The target is the head-to-tail stopper from Streptomycetaceae.

Target sequence: MSLLDGGPDTVTVYPAGPVQPDGTRGPEGPPVTVRCRVQPSSSEEAGQLGYVDVTLYRVIARQLPAGPWSRAVWRGRDWTVVGEPKRHGGSARTRHDTAMIRRR

Starting nanobody, numbered sequentially along the chain: QVQLQESGGGLVQAGGSLRLSCAASGRTSSIIFMGWYRQAPGKEREFVATIFLFGGTEYADSVKGRFTISRDNAKNTVYLQMNSLKPEDTAVYYCAAEDLYGPYRGGGWGDYEYWGQGTQVTVSS

Folding the sequences together gives this model.
Amino acid sequence: MSLLDGGPDTVTVYPAGPVQPDGTRGPEGPPVTVRCRVQPSSSEEAGQLGYVDVTLYRVIARQLPAGPWSRAVWRGRDWTVVGEPKRHGGSARTRHDTAMIRRR
Amino acid sequence: QVQLQESGGGLVQAGGSLRLSCAASGRTSSIIFMGWYRQAPGKEREFVATIFLFGGTEYADSVKGRFTISRDNAKNTVYLQMNSLKPEDTAVYYCAAEDLYGPYRGGGWGDYEYWGQGTQVTVSS
Repeated sequence: MSLLDGGPDTVTVYPAGPVQPDGTRGPEGPPVTVRCRVQPSSSEEAGQLGYVDVTLYRVIARQLPAGPWSRAVWRGRDWTVVGEPKRHGGSARTRHDTAMIRRR
Repeated sequence: QVQLQESGGGLVQAGGSLRLSCAASGRTSSIIFMGWYRQAPGKEREFVATIFLFGGTEYADSVKGRFTISRDNAKNTVYLQMNSLKPEDTAVYYCAAEDLYGPYRGGGWGDYEYWGQGTQVTVSS
């Protein structure tokens, strides 16, 4: 099994709904559960866990049906996708998505 | 702390263009979302556009195709290019930003931790 086909982590993504006139989001899309690898970012590590309520992690998965503002559930907590996920093209063996998530 | 300063507002005829700027200062390295909101007299503040950390953008339906948000990371400045302006675009325009280390507040105009003072845009017919 390729490292891209598995991983120690599971994330459930609720795709963000359309933005409303007041700036809030409409209803989320159907949840999708994804096998992935979740690793801390260098910014979060430099900030020390005891200094901030917010942490930033990187999610690496074969496909991550997420966009900015999408809710992700990981380790029993809610996270927000922060920024546009990167879609890494290539062969079926190497294709993957990465996204950054912040604790809600 | 982050401070936001808008500029570029003014009076313009319908069909004209303006470019708003929002300069961020302070601890700007942790800003993850920046956006523009506007408020017309007697109305609730409404979403206009957002730019995300890695370049994605999002627009209110009422401004799509006419407004363009962009960012100059070297200057910590976000721009809103407003073309084909209409009288209904008249409002105070606010720049807003969300900090990586701030609390989450939902997905709306109350999400942003930092707000500018606003700049008036008036579009005459």

All structures here are computed, so every effect on binding is a prediction rather than a measurement.

## Candidate 1

Q: What do G107Q/D111Y in the binder's CDR3 loop do?

A: The result is expected to be a much weaker binder than the start, which remains the reference. Binder Gly107 grazes target residues 23–25, and binder Asp111 rests on target Trp69. Larger side chains may crowd this region, but the candidate has no reliable pose to confirm it.

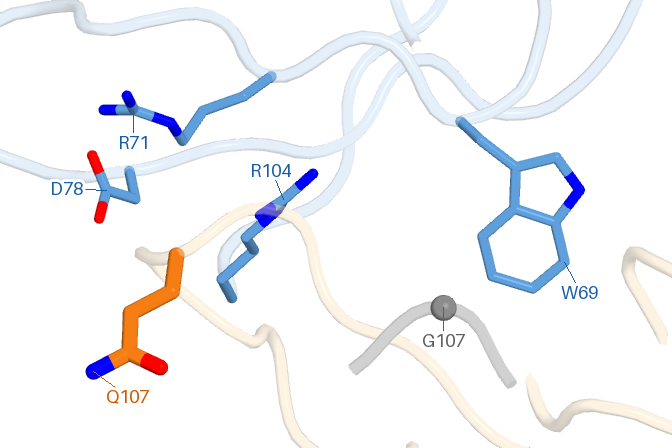
G107Q overlaid on the reference pose near target Trp69 and Arg71, with the old residue gray, the new orange and the target blue. Only one of the repeated predictions is pictured each time, with dashes for its possible hydrogen bonds; the text follows the consensus of the predictions, so the two can differ.

## Candidate 2

Q: How does F54A/L100D/G108Y, spanning CDR2 and CDR3, fare?

A: A much weaker binder is expected. In the reference, Phe54 and Leu100 lie against target Met100 and Leu56, while Gly108 forms a backbone hydrogen bond with target Gly23. Lost hydrophobic packing is a plausible cause, though the new contacts are uncertain.

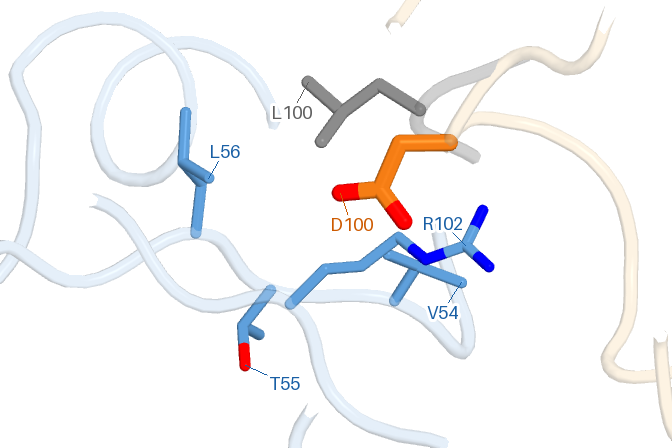
L100D overlaid on the reference pose beside target Val54, Leu56 and Arg102.

## Candidate 3

Q: What follows from E98D/Y101M/Y104W/Y112H in CDR3?

A: This is expected to be a much weaker binder. The reference's Glu98 forms a salt bridge with target Arg102, and its Tyr104 hydrogen-bonds to target Arg104; the other two tyrosines make only glancing contact. Shorter aspartate and bulkier tryptophan may disturb those pairings, but no dependable pose emerges.

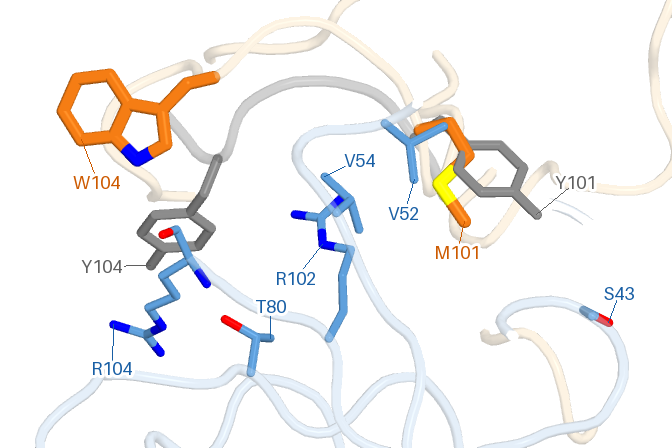
Y104W/Y101M overlaid on the reference pose near target Val52, Val54 and Arg104.

## Candidate 4

Q: What about F33Y/Y59N/G108T, one mutation in each CDR?

A: It is expected to be a weaker binder. Before the change, binder Phe33 sits against target Trp69 and Val82, binder Tyr59 brushes target Val19, and binder Gly108 bonds to target Gly23. Threonine might restrict a backbone shape that glycine allows, but without a credible pose the cause stays open.

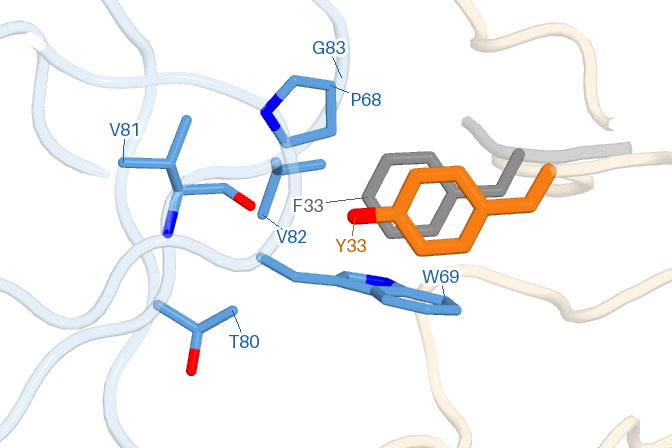
F33Y among target Pro68, Trp69, Val82 and Gly83.

## Candidate 5

Q: How does F54S/Y101R compare with the reference?

A: The pair is expected to give a much weaker binder. Serine removes the CDR2 ring that covers target Met100, and arginine brings a charge to a CDR3 position near target Val52 and Val54. Both seem ill suited to nonpolar neighbors, although the candidate cannot be placed reliably.

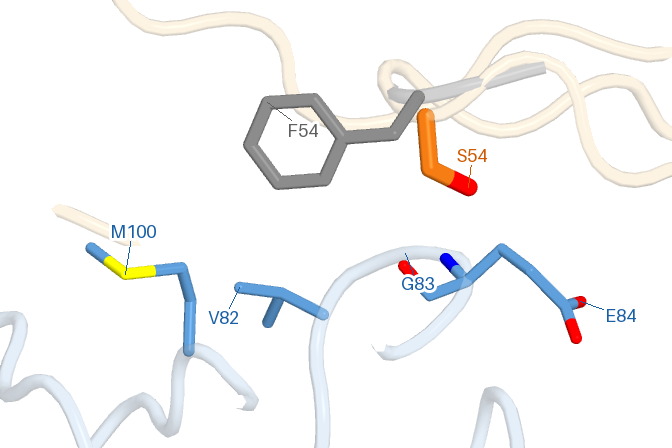
F54S overlaid on the reference pose near target Glu84 and Met100.

## Candidate 6

Q: What happens with Y104F/G107L in CDR3?

A: A much weaker binder is expected, so the start is still the reference. Phenylalanine lacks the hydroxyl with which binder Tyr104 can bond to target Arg104, and leucine adds bulk near target Gly23 and Thr24. The pose is uncertain, and either mutation could be responsible.

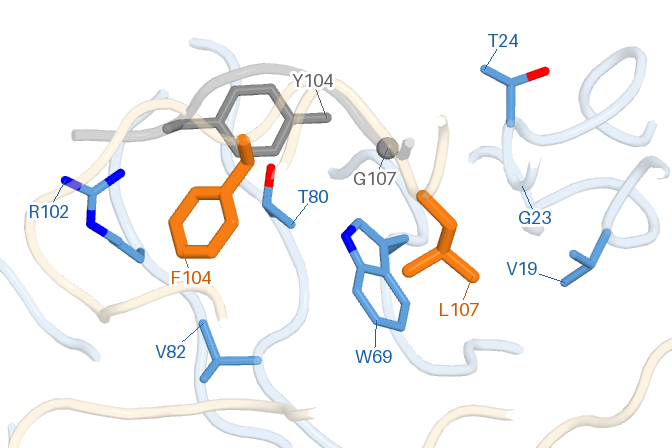
Y104F/G107L with target Gly23, Thr24, Trp69 and Arg102.

## Candidate 7

Q: What is the effect of D99S/W109A/Y112F in CDR3?

A: This is expected to be a stronger binder, and it becomes the reference. Binder Ser99 and Ala109 keep only light contacts where their predecessors made backbone hydrogen bonds to target Arg102 and Asp22. Binder Phe112 has no lasting partner, and binder Glu98 loses its salt bridge. These losses do not explain the gain.

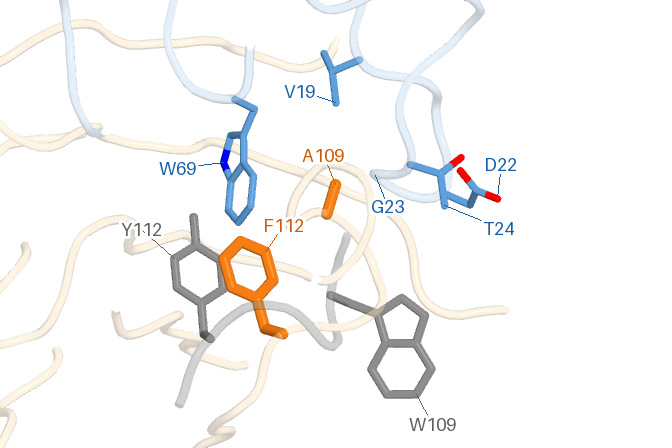
W109A/Y112F near target Asp22, Gly23, Thr24 and Trp69.

## Candidate 8

Q: Where does F33Y/Y101V/Y104L/G107I lead?

A: A stronger binder is expected, and all four mutations carry forward. Binder Val101 trades a hydrogen bond to target Gly50 for packing against target Val52 and Val54. Binder Leu104 leaves target Arg104 but meets target Trp69, Thr80 and Arg102, and binder Leu100 gains target Leu56. That packing may account for the gain, since binder Tyr33 only grazes target Trp69 and binder Ile107 holds no stable contact.

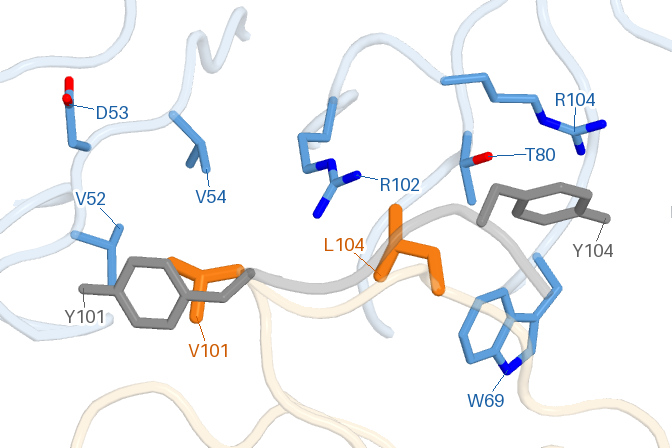
Y101V/Y104L with target Val52, Val54, Trp69 and Thr80.

## Candidate 9

Q: What if V101Y/I107G restores two starting residues?

A: The candidate is expected to be a stronger binder and takes over as the reference. Binder Tyr101 lies against target Val54 and hydrogen-bonds to the backbone of target Asp53, suggesting that both ring and hydroxyl are useful. Binder Gly107 makes only faint contact, while binder Tyr33 and Phe54 pick up target Pro68 and Met100.

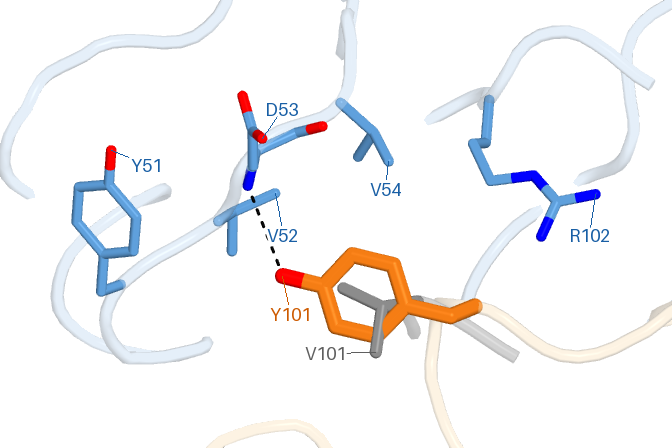
V101Y beside target Tyr51, Val52, Asp53 and Val54.

## Candidate 10

Q: How does the binder respond to L53N/Y101R/G106E?

A: It is expected to be a much weaker binder. In the reference's CDR2, Leu53 touches target Leu49 and pairs backbones with target Glu84; in its CDR3, Tyr101 covers target Val54 and Gly106 bonds to target Arg25. Polar replacements may sacrifice the nonpolar contacts, but there is no trustworthy pose to check.

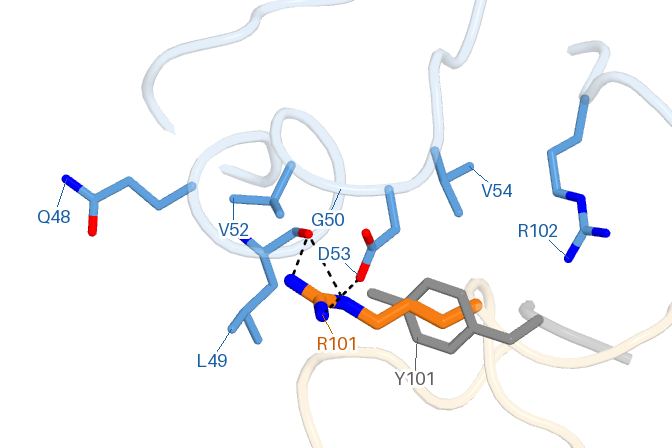
Y101R near target Val52, Asp53, Val54 and Arg102.

## Candidate 11

Q: What do F52V/L53T in CDR2 do?

A: They are expected to make a much weaker binder. Binder Val52 keeps target Pro68 and meets Gly83 but, unlike phenylalanine, misses target Trp69. Binder Thr53 loses target Leu49 and Glu84, and neighboring Phe54 comes off target Gly83 and Met100. The shorter, branched side chains probably cannot span this surface.

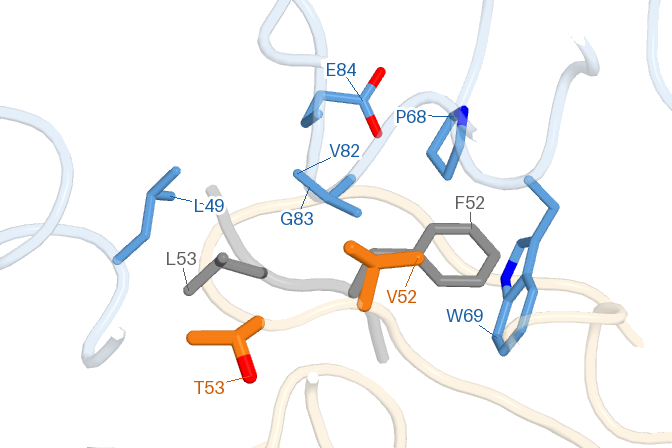
F52V/L53T with target Leu49, Pro68, Trp69 and Glu84.

## Candidate 12

Q: How does E98Y/G106Q in CDR3 fare?

A: A stronger binder is expected, making this the new reference. Where binder Glu98 only brushed target Trp69, Tyr98 packs against it and hydrogen-bonds to target Arg102. Binder Gln106 loses glycine's backbone bond to target Arg25, while binder Ala109 gains one with target Gly23. The tyrosine looks the likelier contributor, though both mutations arrive together.

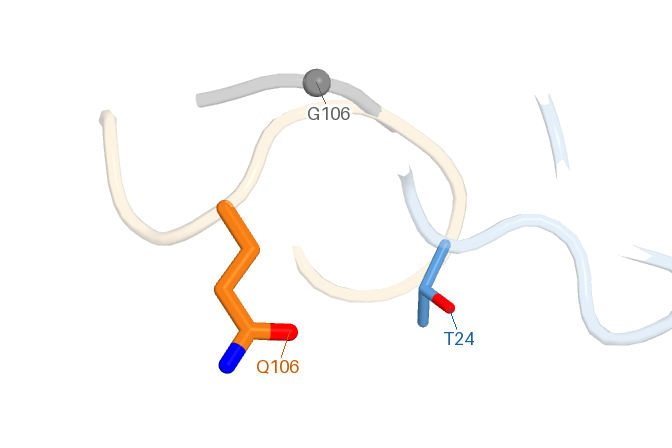
G106Q beside target Thr24, with the previous binder overlaid on the new pose.

## Candidate 13

Q: What comes of returning to starting residues with Y98E/L104Y?

A: This is expected to be a weaker binder, so the reference stands. Binder Glu98 gives up the packing on target Trp69 and the bond to target Arg102. Binder Tyr104 keeps target Thr80 and Arg104 but lacks leucine's contacts with target Trp69 and Arg102. Thinner coverage of those last two residues may explain the drop.

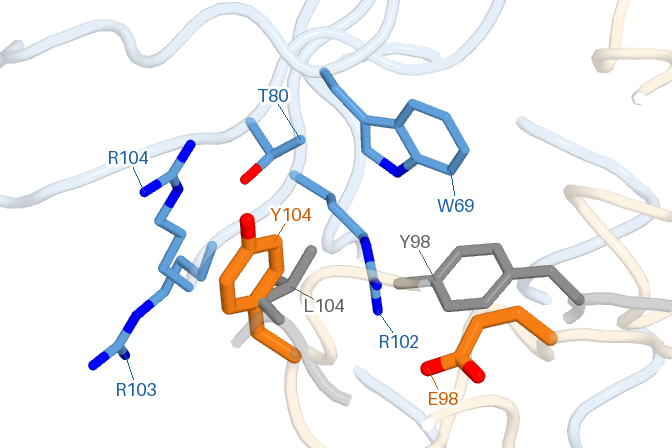
L104Y/Y98E near target Trp69, Thr80, Arg102 and Arg104.

## Candidate 14

Q: What about S29I/G55K/D111Y, across all three CDRs?

A: A much weaker binder is expected. In the reference, Ser29 skims target Leu49, Gly55 skims target Glu84, and Asp111 leans on target Trp69. No convincing pose results. D111Y also appears in candidate 1, which casts suspicion on it without isolating it.

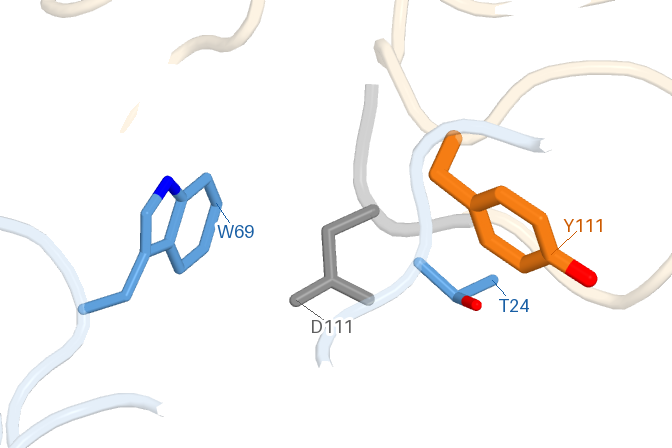
D111Y overlaid on the reference pose near target Thr24 and Trp69.

## Candidate 15

Q: What is the effect of G102S/L104Y/Q106G in CDR3?

A: The result is expected to be a stronger binder and becomes the reference. Binder Ser102 preserves a backbone bond to target Arg102, and binder Tyr104 retains target Trp69 and Arg104 from leucine's wider set of partners. Binder Gly106 scarcely reaches target Arg25, but adjacent Gly107 now bonds to it through the backbone, perhaps helped by a more flexible loop. L104Y also occurs in candidate 13, so it alone does not decide the outcome.

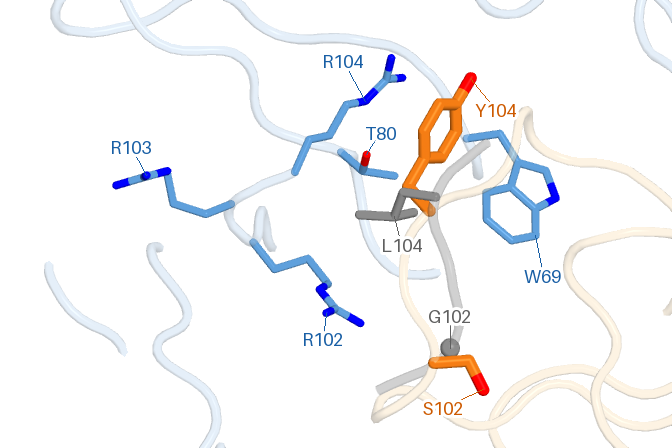
L104Y/G102S with target Trp69, Arg102 and Arg104.

## Candidate 16

Q: Where does Y33W/Y98I/L100R/D111L lead?

A: It is expected to yield a much weaker binder. The reference's Tyr33, Tyr98 and Asp111 all touch target Trp69, and its Leu100 lies against target Val82 and Arg102. Reshaping that cluster while placing one arginine near another could disrupt the fit, though the new arrangement is unresolved.

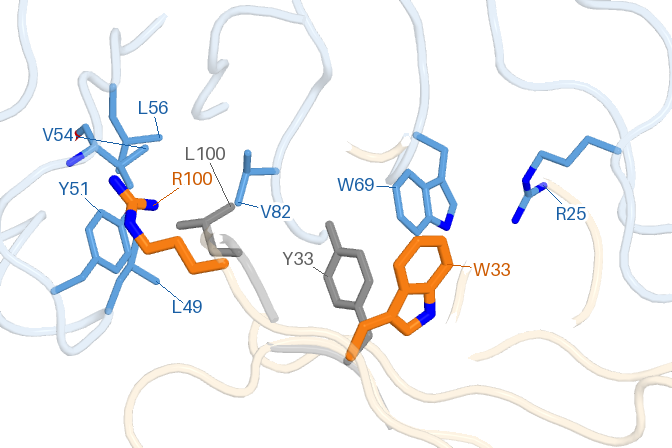
L100R/Y33W overlaid on the reference pose near target Leu56, Trp69 and Val82.

## Candidate 17

Q: How does E58Q/G107W compare?

A: A much weaker binder is expected. Both original residues hold target Arg25, CDR2's Glu58 by a salt bridge and CDR3's Gly107 through its backbone. Glutamine removes the charge and tryptophan may distort the loop, but no reliable pose separates these effects.

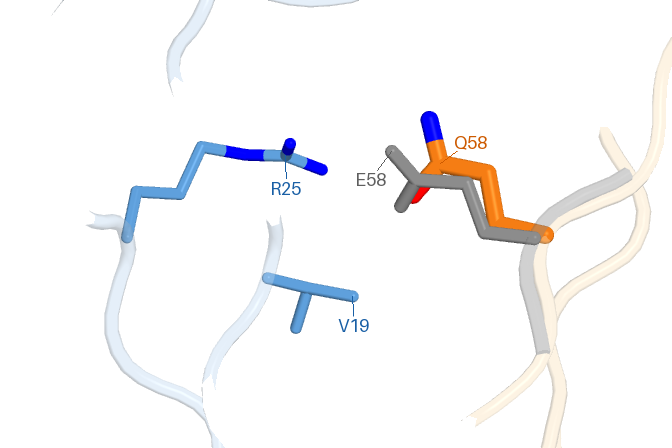
E58Q overlaid on the reference pose beside target Val19 and Arg25.

## What the target wants

Candidate 15 is the best of the series and is expected to be a much stronger binder than the start. It carries F33Y/E98Y/D99S/G102S/W109A/Y112F, and its interface is predicted with confidence.

Final sequence: QVQLQESGGGLVQAGGSLRLSCAASGRTSSIIYMGWYRQAPGKEREFVATIFLFGGTEYADSVKGRFTISRDNAKNTVYLQMNSLKPEDTAVYYCAAYSLYSPYRGGGAGDFEYWGQGTQVTVSS

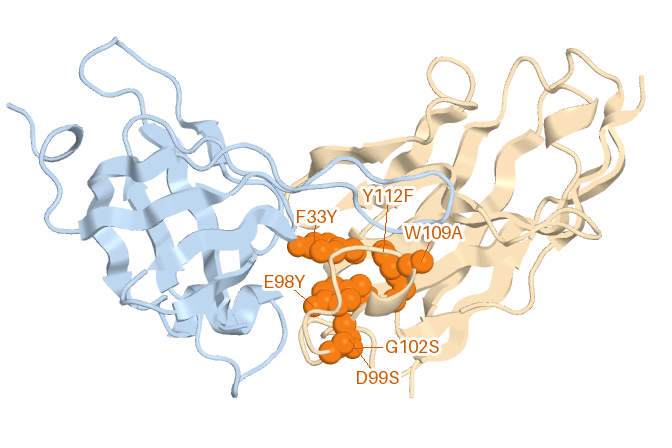
The final complex, with the target pale blue, the binder pale orange and side chains that differ from the start as orange spheres.

The predictions favor an aromatic cluster around target Trp69, formed by binder Tyr33, Phe52, Tyr98 and Tyr104 with Asp111 alongside; leucine can also serve at 104. Nearby, they favor sizable nonpolar or aromatic side chains: binder Leu53 on target Leu49, Phe54 on target Glu84 and Lys86, Leu100 on target Val82 and Arg102, and Tyr101 on target Val54.

At the target's loop from Val19 to Arg25, the favored design offers an acidic Glu58 and backbone hydrogen bonds from framework Phe47 and CDR3's Gly107 and Ala109. The backbones of binder Leu100 and Ser102 also hold target Arg102.

The predictions disfavor candidates that shrink binder positions 52–54, put a charge at 100 or 101, neutralize Glu58, or replace Asp111 with a bulky hydrophobic residue. Glycine appears safest at 107, although one improved candidate carries isoleucine there. Because every candidate combines mutations, each of these preferences is an inference.